# Antibody Fv changes against an acyl carrier protein

The target was the acyl carrier protein of Streptomyces ipomoeae.

Target sequence: MDRIPEHLVALVAGQLGVGPDQFSATTTLQDLGIDSLGLMELVVAAEERFGIVLPEDVLDLAPNATLGEAARLFPVTESDPSSPAARIAPGAEL

Starting Fv, with VH and VL each numbered sequentially: VH: EVQLVESGGGLVKPGGSLKLSCAASGFTGRVLLSSWVRQTPEKRLEWVATIRYGGSRKYYPDSVKGRFTISRDNAKNSLYLQMSSLRSEDTAMYYCARIAYDSSSGRIVIYWGQGTSVTVSS VL: EIVLTQSPALMAASPGEKVTITCSVSLSNSISRLFWYQQKSETSPKPWIYGTSDLASGVPVRFSGSGSGTSYSLTISSMEAEDAATYYCQQGSIITSTFGGGTKLEIK

Predicted starting complex, target first:
């Protein structure tokens, strides 16, 4: 099972006030109660907390989208084997 | 202070065209979405168009799809609505709305303009 | 298609009265948050309540919102003259959305 990026885990855990053990890559946005306003909050929080600029496609995620699917929109980190290194230079650290 | 000012409304005959503009200033954070919402003479609020800030996607209800086009010019902080094949039921006050992060409050805020009036009548 | 039905369409209240305005949603969306707007004559609608119960900045604490599923309400615990306005509910995403027909609230 693919892991959820650490920044996405932190954003979701912070927004919901829950521990990261309460969700997984198969958890849906609907399961978490994340609506379009919640997605906008994630976009802003990603930029404010981690310097990550999420693509606008985040705002189109459907309620049945999983966190694993949402993770595909996050820039890869140094430890992600599929990452292009150039995408993680600004704000790669947590 | 964020300000949104619509313009370009007026009286037009059925089948005619108008282009509405919305000039914006004062944003302190990221603008996420921009929209046009209209209010009919019966005071119903109806969404008519949305565009992402980067312009990648545009959204319309069936009632205006194919007749209205939303666009933006981010360098001028401007939003536009090109309306064509206008019908009497398009008569309304047209508002622009912007959803943006407000750095002073730390919240996402919905900003509305004052409106511009469109009347479609023979 | 989702339809939002507000009731009553028109009401009046004396200063100090409790006011309740309702918004019924024809289908429960997978994400059930509702938004409320206040509109006074000759002005644009103002965001009033976000996400069913979160008051917008500057909204007096006498206002509250509640509800879930297909039934939502806006409540004023004690009516004041400045609360006379039309209130609209809005379902779902600000990107693509449906508004209720409005409730006009007058002061007696």
């Amino acid at each position: 099972m693919d892991r959820i990026p650490e920044h996405l885990v932190a954003l979701v855990a912070g927004q919901l006030g829950v521990g990261p053990d309460q969700f997984s890559a198969t958890t849906t946005l609907q399961d978490l109660g994340i609506d379009s306003l919640g997605l906008m909050e994630l976009v802003v929080a990603a930029e404010e907390r981690f310097g990550i600029v999420l693509p606008e496609d985040v705002l189109d995620l459907a309620p049945n989208a999983t966190l694993g699917e949402a993770a595909r929109l996050f820039p890869v980190t140094e430890s992600d084997p599929s990452s292009p290194a150039a995408r993680i230079a600004p704000g790669a650290e947590l | 202070e964020v300000q949104l000012v619509e313009s370009g409304g007026g009286l037009v005959k059925p089948g005619g065209s108008l282009k509405l503009s919305c000039a914006a200033s004062g944003f302190t954070g990221r603008v996420l979405l921009s929209s046009w919402v209209r209010q009919t003479p019966e005071k119903r609020l109806e969404w008519v168009a949305t565009i992402r800030y980067g312009g990648s996607r545009k959204y319309y209800p069936d009632s205006v799809k194919g007749r209205f086009t939303i666009s933006r010019d981010n360098a001028k902080n401007s939003l536009y609505l090109q309306m064509s094949s206008l019908r009497s039921e398009d008569t309304a006050m047209y508002y622009c709305a912007r959803i943006a992060y407000d750095s002073s409050s730390g919240r996402i805020v919905i900003y509305w303009g004052q409106g511009t009036s469109v009347t479609v009548s023979s | 298609e989702i339809v939002l039905t507000q009731s009553p369409a028109l009401m009046a209240a004396s200063p100090g009265e409790k006011v309740t305005i309702t918004c019924s949603v024809s289908l429960s969306n997978s994400i059930s948050r509702l938004f409320w707007y206040q509109q006074k004559s000759e002005t644009s609608p103002k965001p009033w309540i976000y996400g069913t119960s979160d008051l917008a900045s500057g909204v007096p604490v006498r206002f509250s919102g509640s509800g879930s599923g297909t039934s939502y309400s806006l409540t004023i615990s004690s009516m004041e003259a400045e609360d006379a306005a039309t209130y609209y509910c809005q379902q779902g995403s600000i990107i693509t959305s449906t508004f209720g027909g409005g409730t006009k609230l007058e002061i007696k």

All structures and binding effects here were computed and would need confirming by experiment.

## VL I94->L

VL I94, in CDR-L3, only grazed the target's S36. Leucine ranked higher and became the reference. It reached the target's M40, probably because branching farther from the backbone suited that nonpolar surface.

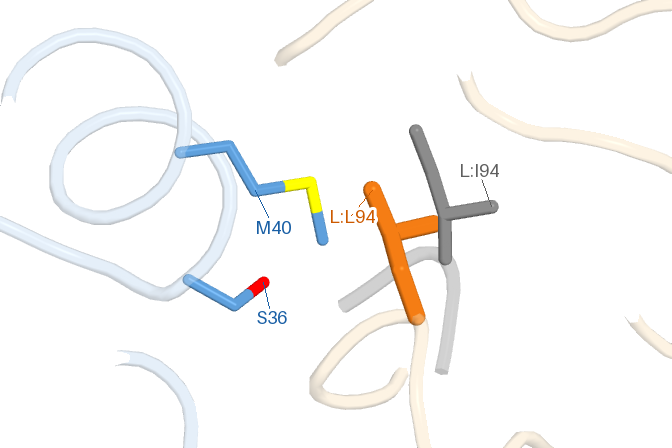
VL I94->L beside target S36 and M40, with the old side chain gray, the new one orange and target residues blue. These views use one predicted model apiece and draw its polar contacts as dashes; some don't hold up in repeat predictions, and the text doesn't count them.

## VH G54->E

The backbone of VH G54, in CDR-H2, hydrogen-bonded to target E56. With glutamate, the modelled interaction got weaker, and the change was dropped. VH E54, Y53 and S56 all lacked their former hydrogen bonds to E56, a loss that a new salt bridge from VH R57 to target D57 apparently could not offset.

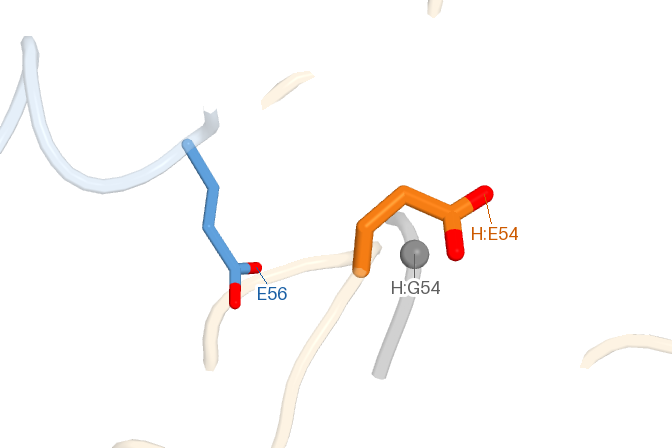
VH G54->E near target E56.

## VH R30->Y

VH R30, in CDR-H1, formed a salt bridge with target E47. Tyrosine was predicted to diminish binding sharply and was discarded. The variant could not be placed reliably, so lost charge pairing was only a plausible explanation.

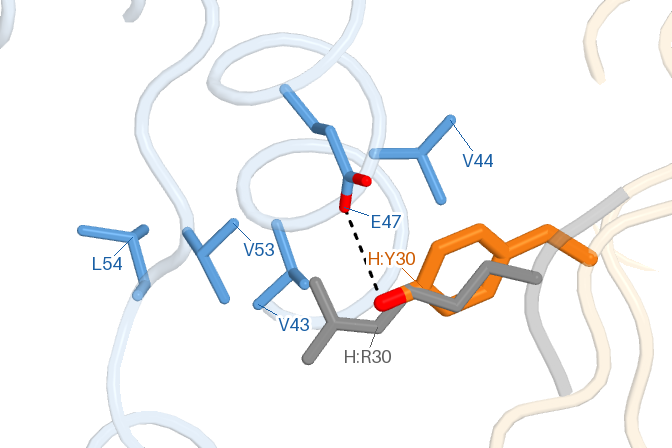
VH R30->Y with target V43, V44, E47 and L54.

## VH I108->K and VL R33->Y

VH I108, in CDR-H3, lay against target L37 and M40, while VL R33, in CDR-L1, paired with D35. The double change ranked far lower, leaving the reference in place. No dependable binding arrangement emerged. Putting charge on a greasy patch, removing the salt bridge, or both could have been responsible.

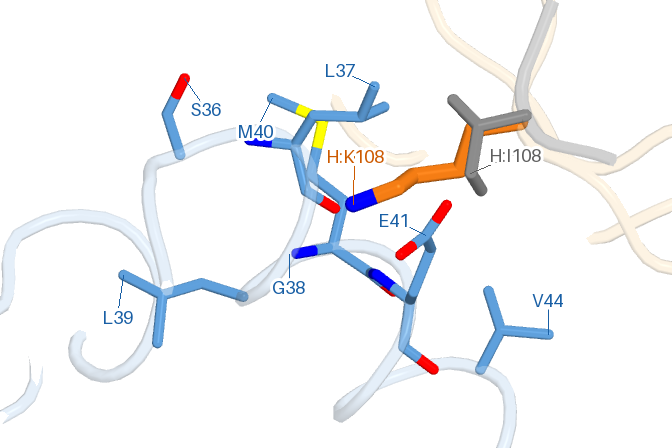
VH I108->K, overlaid on the earlier pose, near target L37, M40 and E41.

## VL I31->M and VL G92->F

VL I31, in CDR-L1, touched target Q30 and P63, and VL G92, in CDR-L3, brushed S36. Together the changes were predicted to boost binding, and both were kept.

The pose shifted. VL M31 lay along D35, L39 and P63 and hydrogen-bonded to S36 through its backbone, while VL F92 covered S36 and M40. VH Y53 also traded its bond to E56 for bonds to the backbone of target L54 and P55. Fuller nonpolar coverage probably helped, though neither change was tested alone.

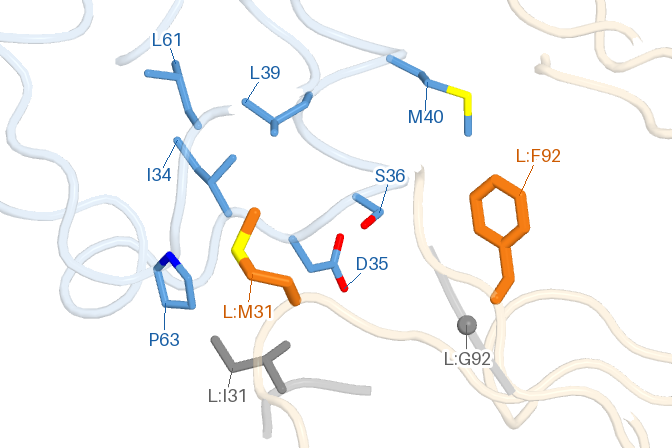
VL I31->M and G92->F near target D35, S36, L39, M40 and P63, with the old binder overlaid on the new pose.

## VH R57->K

VH R57, in CDR-H2, contacted target E56 and formed salt bridges with D57 and D60. Lysine ranked about the same, so arginine stayed. The contacts were preserved, suggesting that either positive side chain could serve these acids.

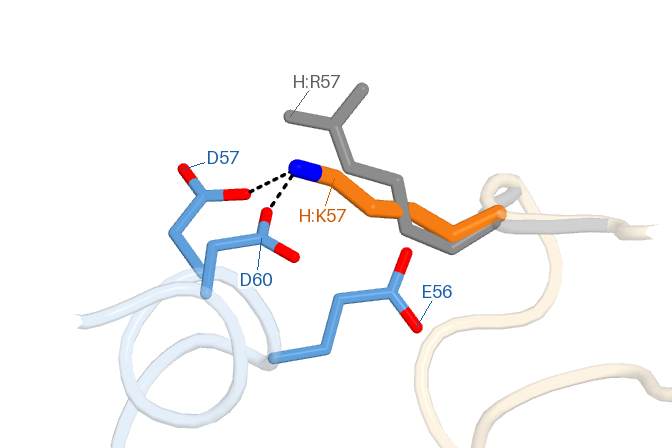
VH R57->K beside target E56, D57 and D60.

## VH G55->K and VH S56->K

Both CDR-H2 residues hydrogen-bonded to target E56, VH G55 through its backbone and VH S56 through backbone and side chain. The lysine pair ranked lower and was set aside.

VH K55 gained a salt bridge to D57, and VH R52 gained one to E56. However, VH K56 lost the serine's bonds, and VH L32 and Y53 left target V43. Extra positive charge apparently did not repay the disturbed fit.

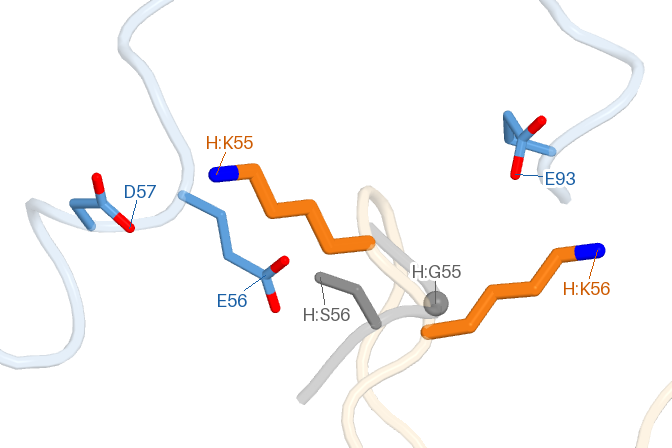
VH G55->K and S56->K near target E56 and D57.

## VL I95->L

VL I95, in CDR-L3, had no consistent target contact in the reference. Leucine left predicted binding essentially unchanged and was not adopted. It only skimmed target D60, so this position probably contributed little.

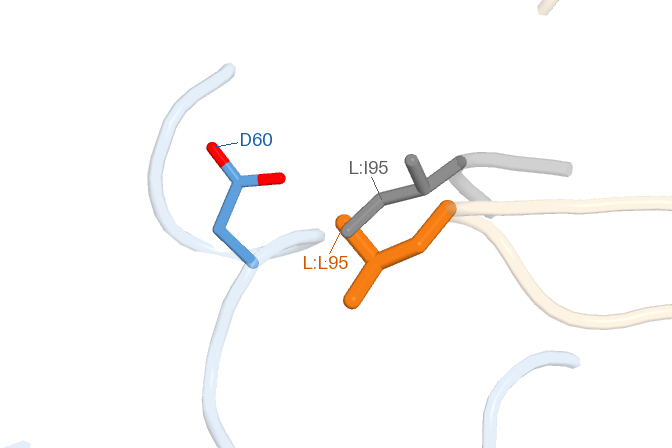
VL I95->L near target D60.

## VH I108->D and VL S30->D

VH I108 rested on target L37, M40, E41 and V44, and VL S30, in CDR-L1, touched Q30. The modelled interaction got much weaker, and neither aspartate was kept.

VH D108 lost the isoleucine's packing and sat near the like-charged E41, while VL D30 touched P63. The pose moved, breaking the salt bridge from VH R30 to E47. Charge at VH 108 was a likely culprit, but both trials placing it there included a second change.

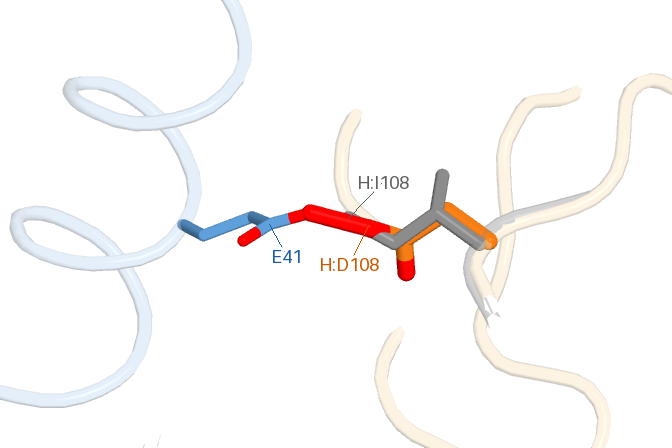
VH I108->D near target E41, with the old binder overlaid on the new pose.

## VH L32->F

VH L32, in CDR-H1, sat against target M40, V43 and V44. Phenylalanine was predicted to boost binding and joined the reference. Its ring kept those contacts and reached L59, probably filling the hydrophobic surface more completely. VH Y53 also returned to its backbone bond with E56, giving up V43, L54 and P55.

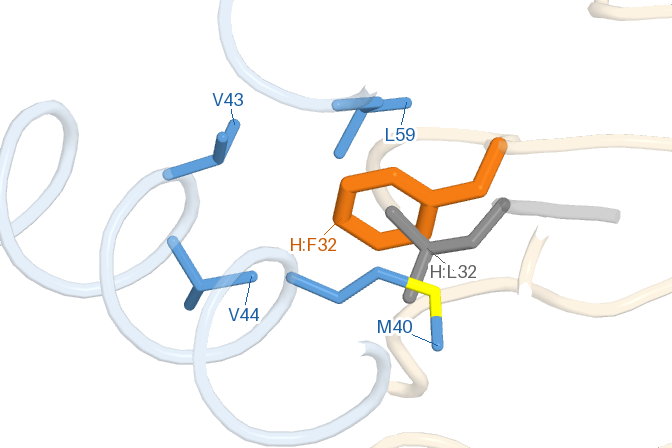
VH L32->F among target M40, V43, V44 and L59.

## VH R30->N and VL S30->R

Besides pairing with target E47, VH R30 now touched V43 and hydrogen-bonded to the L54 backbone. VL S30 still touched Q30. This combination ranked lower, so the reference stood.

VH N30 offered only a hydrogen bond to E47, and VH F32 lost L59, although VL R30 added contact with P63. As with tyrosine, removing the charge at VH 30 may have been costly, but the VL change confounded that reading.

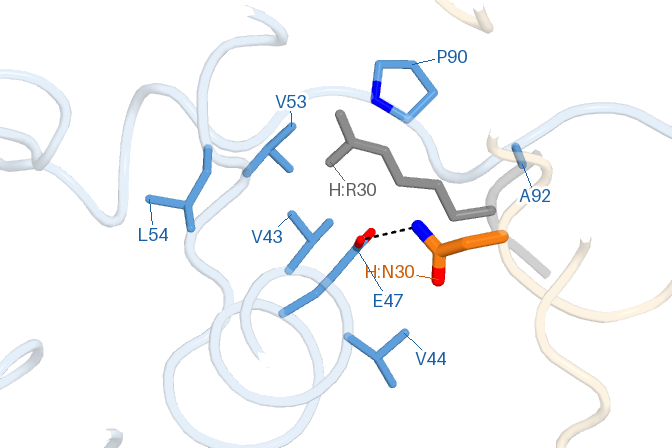
VH R30->N with target V43, E47 and L54.

## VH G54->E on the updated reference

VH G54 still made its backbone hydrogen bond to target E56. This time the modelled interaction was about equally strong, and glycine stayed. VH E54 preserved the bond and leaned against E56, suggesting that the effect of glutamate depended on the surrounding interface.

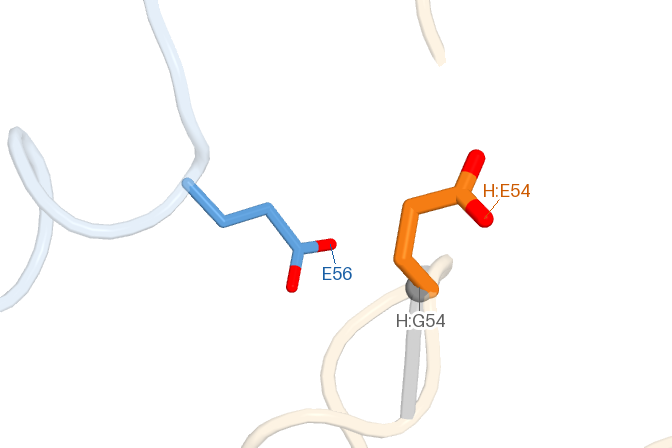
VH G54->E beside target E56.

## VH G54->E and VL R33->N

VH G54 was bonded to target E56 as before, while VL R33 touched L37 and formed a salt bridge with D35. The pair ranked higher and became the reference.

VL N33 kept contact with both residues, hydrogen-bonding to D35 and the L37 backbone. VH E54 sat near the like-charged E56, which lost its bonds to VH Y53 and S56 but gained salt bridges with VH R30 and R52. Since glutamate alone had been neutral on the same reference, the gain probably came from the asparagine's close polar fit, either by itself or in combination.

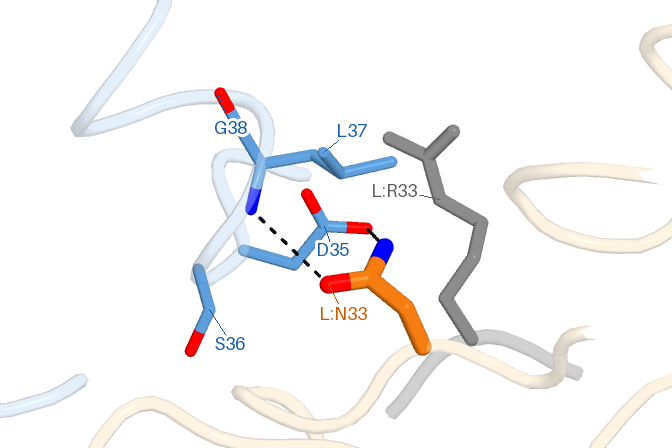
VL R33->N with target D35, S36, L37 and G38.

## VL N33->M and VL G51->W

VL N33 hydrogen-bonded to target D35 and the L37 backbone, and VL G51, in CDR-L2, was just within reach of L37. These changes were predicted to diminish binding and were not retained.

VL W51 covered L37 and M40, but VL M33 touched D35 without hydrogen bonding, and VL F92 lost M40. The tryptophan may simply have displaced existing packing, while methionine could not replace the amide's polar contacts.

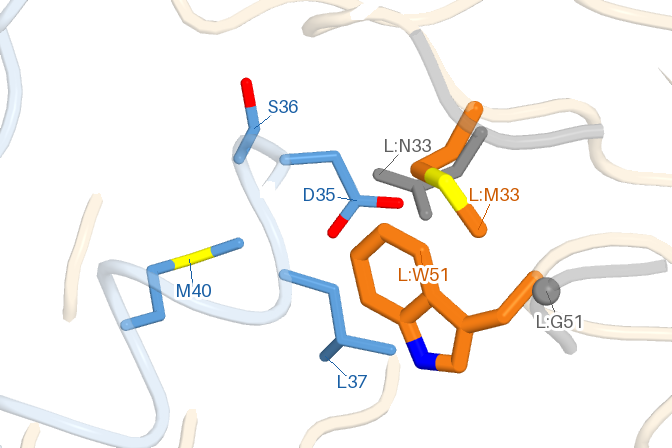
VL N33->M and G51->W near target D35, L37 and M40.

## VH R52->N and VL F92->Y

VH R52, in CDR-H2, bridged target E56 and D60 and touched L59, while VL F92 covered S36 and M40. The modelled interaction got weaker, so the reference was unchanged.

VH N52 hydrogen-bonded to E56 but no longer reached D60 or L59. VL Y92 scarcely met M40, and VL L94 lost S36. Either lost charge pairing or poorer packing could have explained the drop.

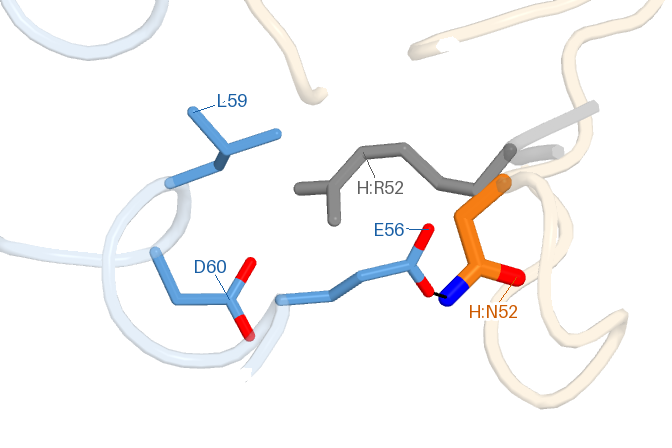
VH R52->N near target E56, L59 and D60.

## The best design and what the predictions favor

The best design carried VH L32->F and G54->E with VL I31->M, R33->N, G92->F and I94->L. It ranked far higher than the start, with a confidently modelled interface.

Final sequence: VH: EVQLVESGGGLVKPGGSLKLSCAASGFTGRVFLSSWVRQTPEKRLEWVATIRYEGSRKYYPDSVKGRFTISRDNAKNSLYLQMSSLRSEDTAMYYCARIAYDSSSGRIVIYWGQGTSVTVSS VL: EIVLTQSPALMAASPGEKVTITCSVSLSNSMSNLFWYQQKSETSPKPWIYGTSDLASGVPVRFSGSGSGTSYSLTISSMEAEDAATYYCQQFSLITSTFGGGTKLEIK

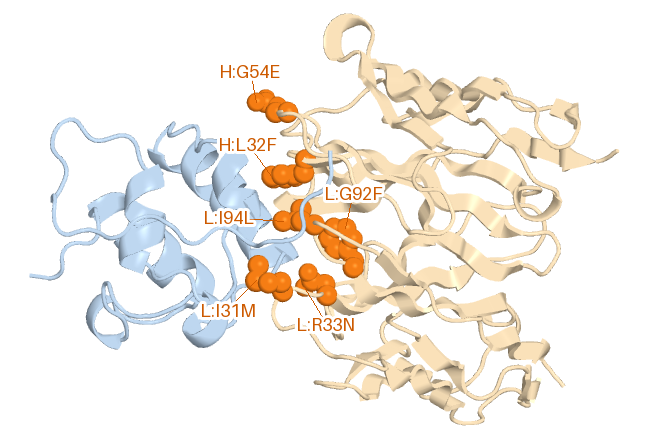
The final complex, with the target pale blue, the binder pale orange and changed side chains as orange spheres.

The predictions favored hydrophobic coverage of the target's helical patch at L37, M40, V43, V44 and L59. That came from phenylalanine at VH 32 and VL 92, leucine at VL 94, and the original VH I99, Y101 and I108 and VL F35. Methionine at VL 31 extended the coverage to L39 and P63.

Around that patch, they favored positive side chains paired with target acids: VH R30 with E47, VH R52 with E56 and D60, and arginine or lysine at VH 57 with D60. Near D35, a short hydrogen-bonding amide at VL 33 appeared preferable to arginine. VH E54 was tolerated in the later designs, with no benefit shown on its own.

The changes to avoid, several inferred only from paired trials, were charge at VH 108, loss of the VH 30 or VH 52 arginine, extra lysines at VH 55 and 56, and added bulk at VL 51 at the expense of the VL 33 hydrogen bonds.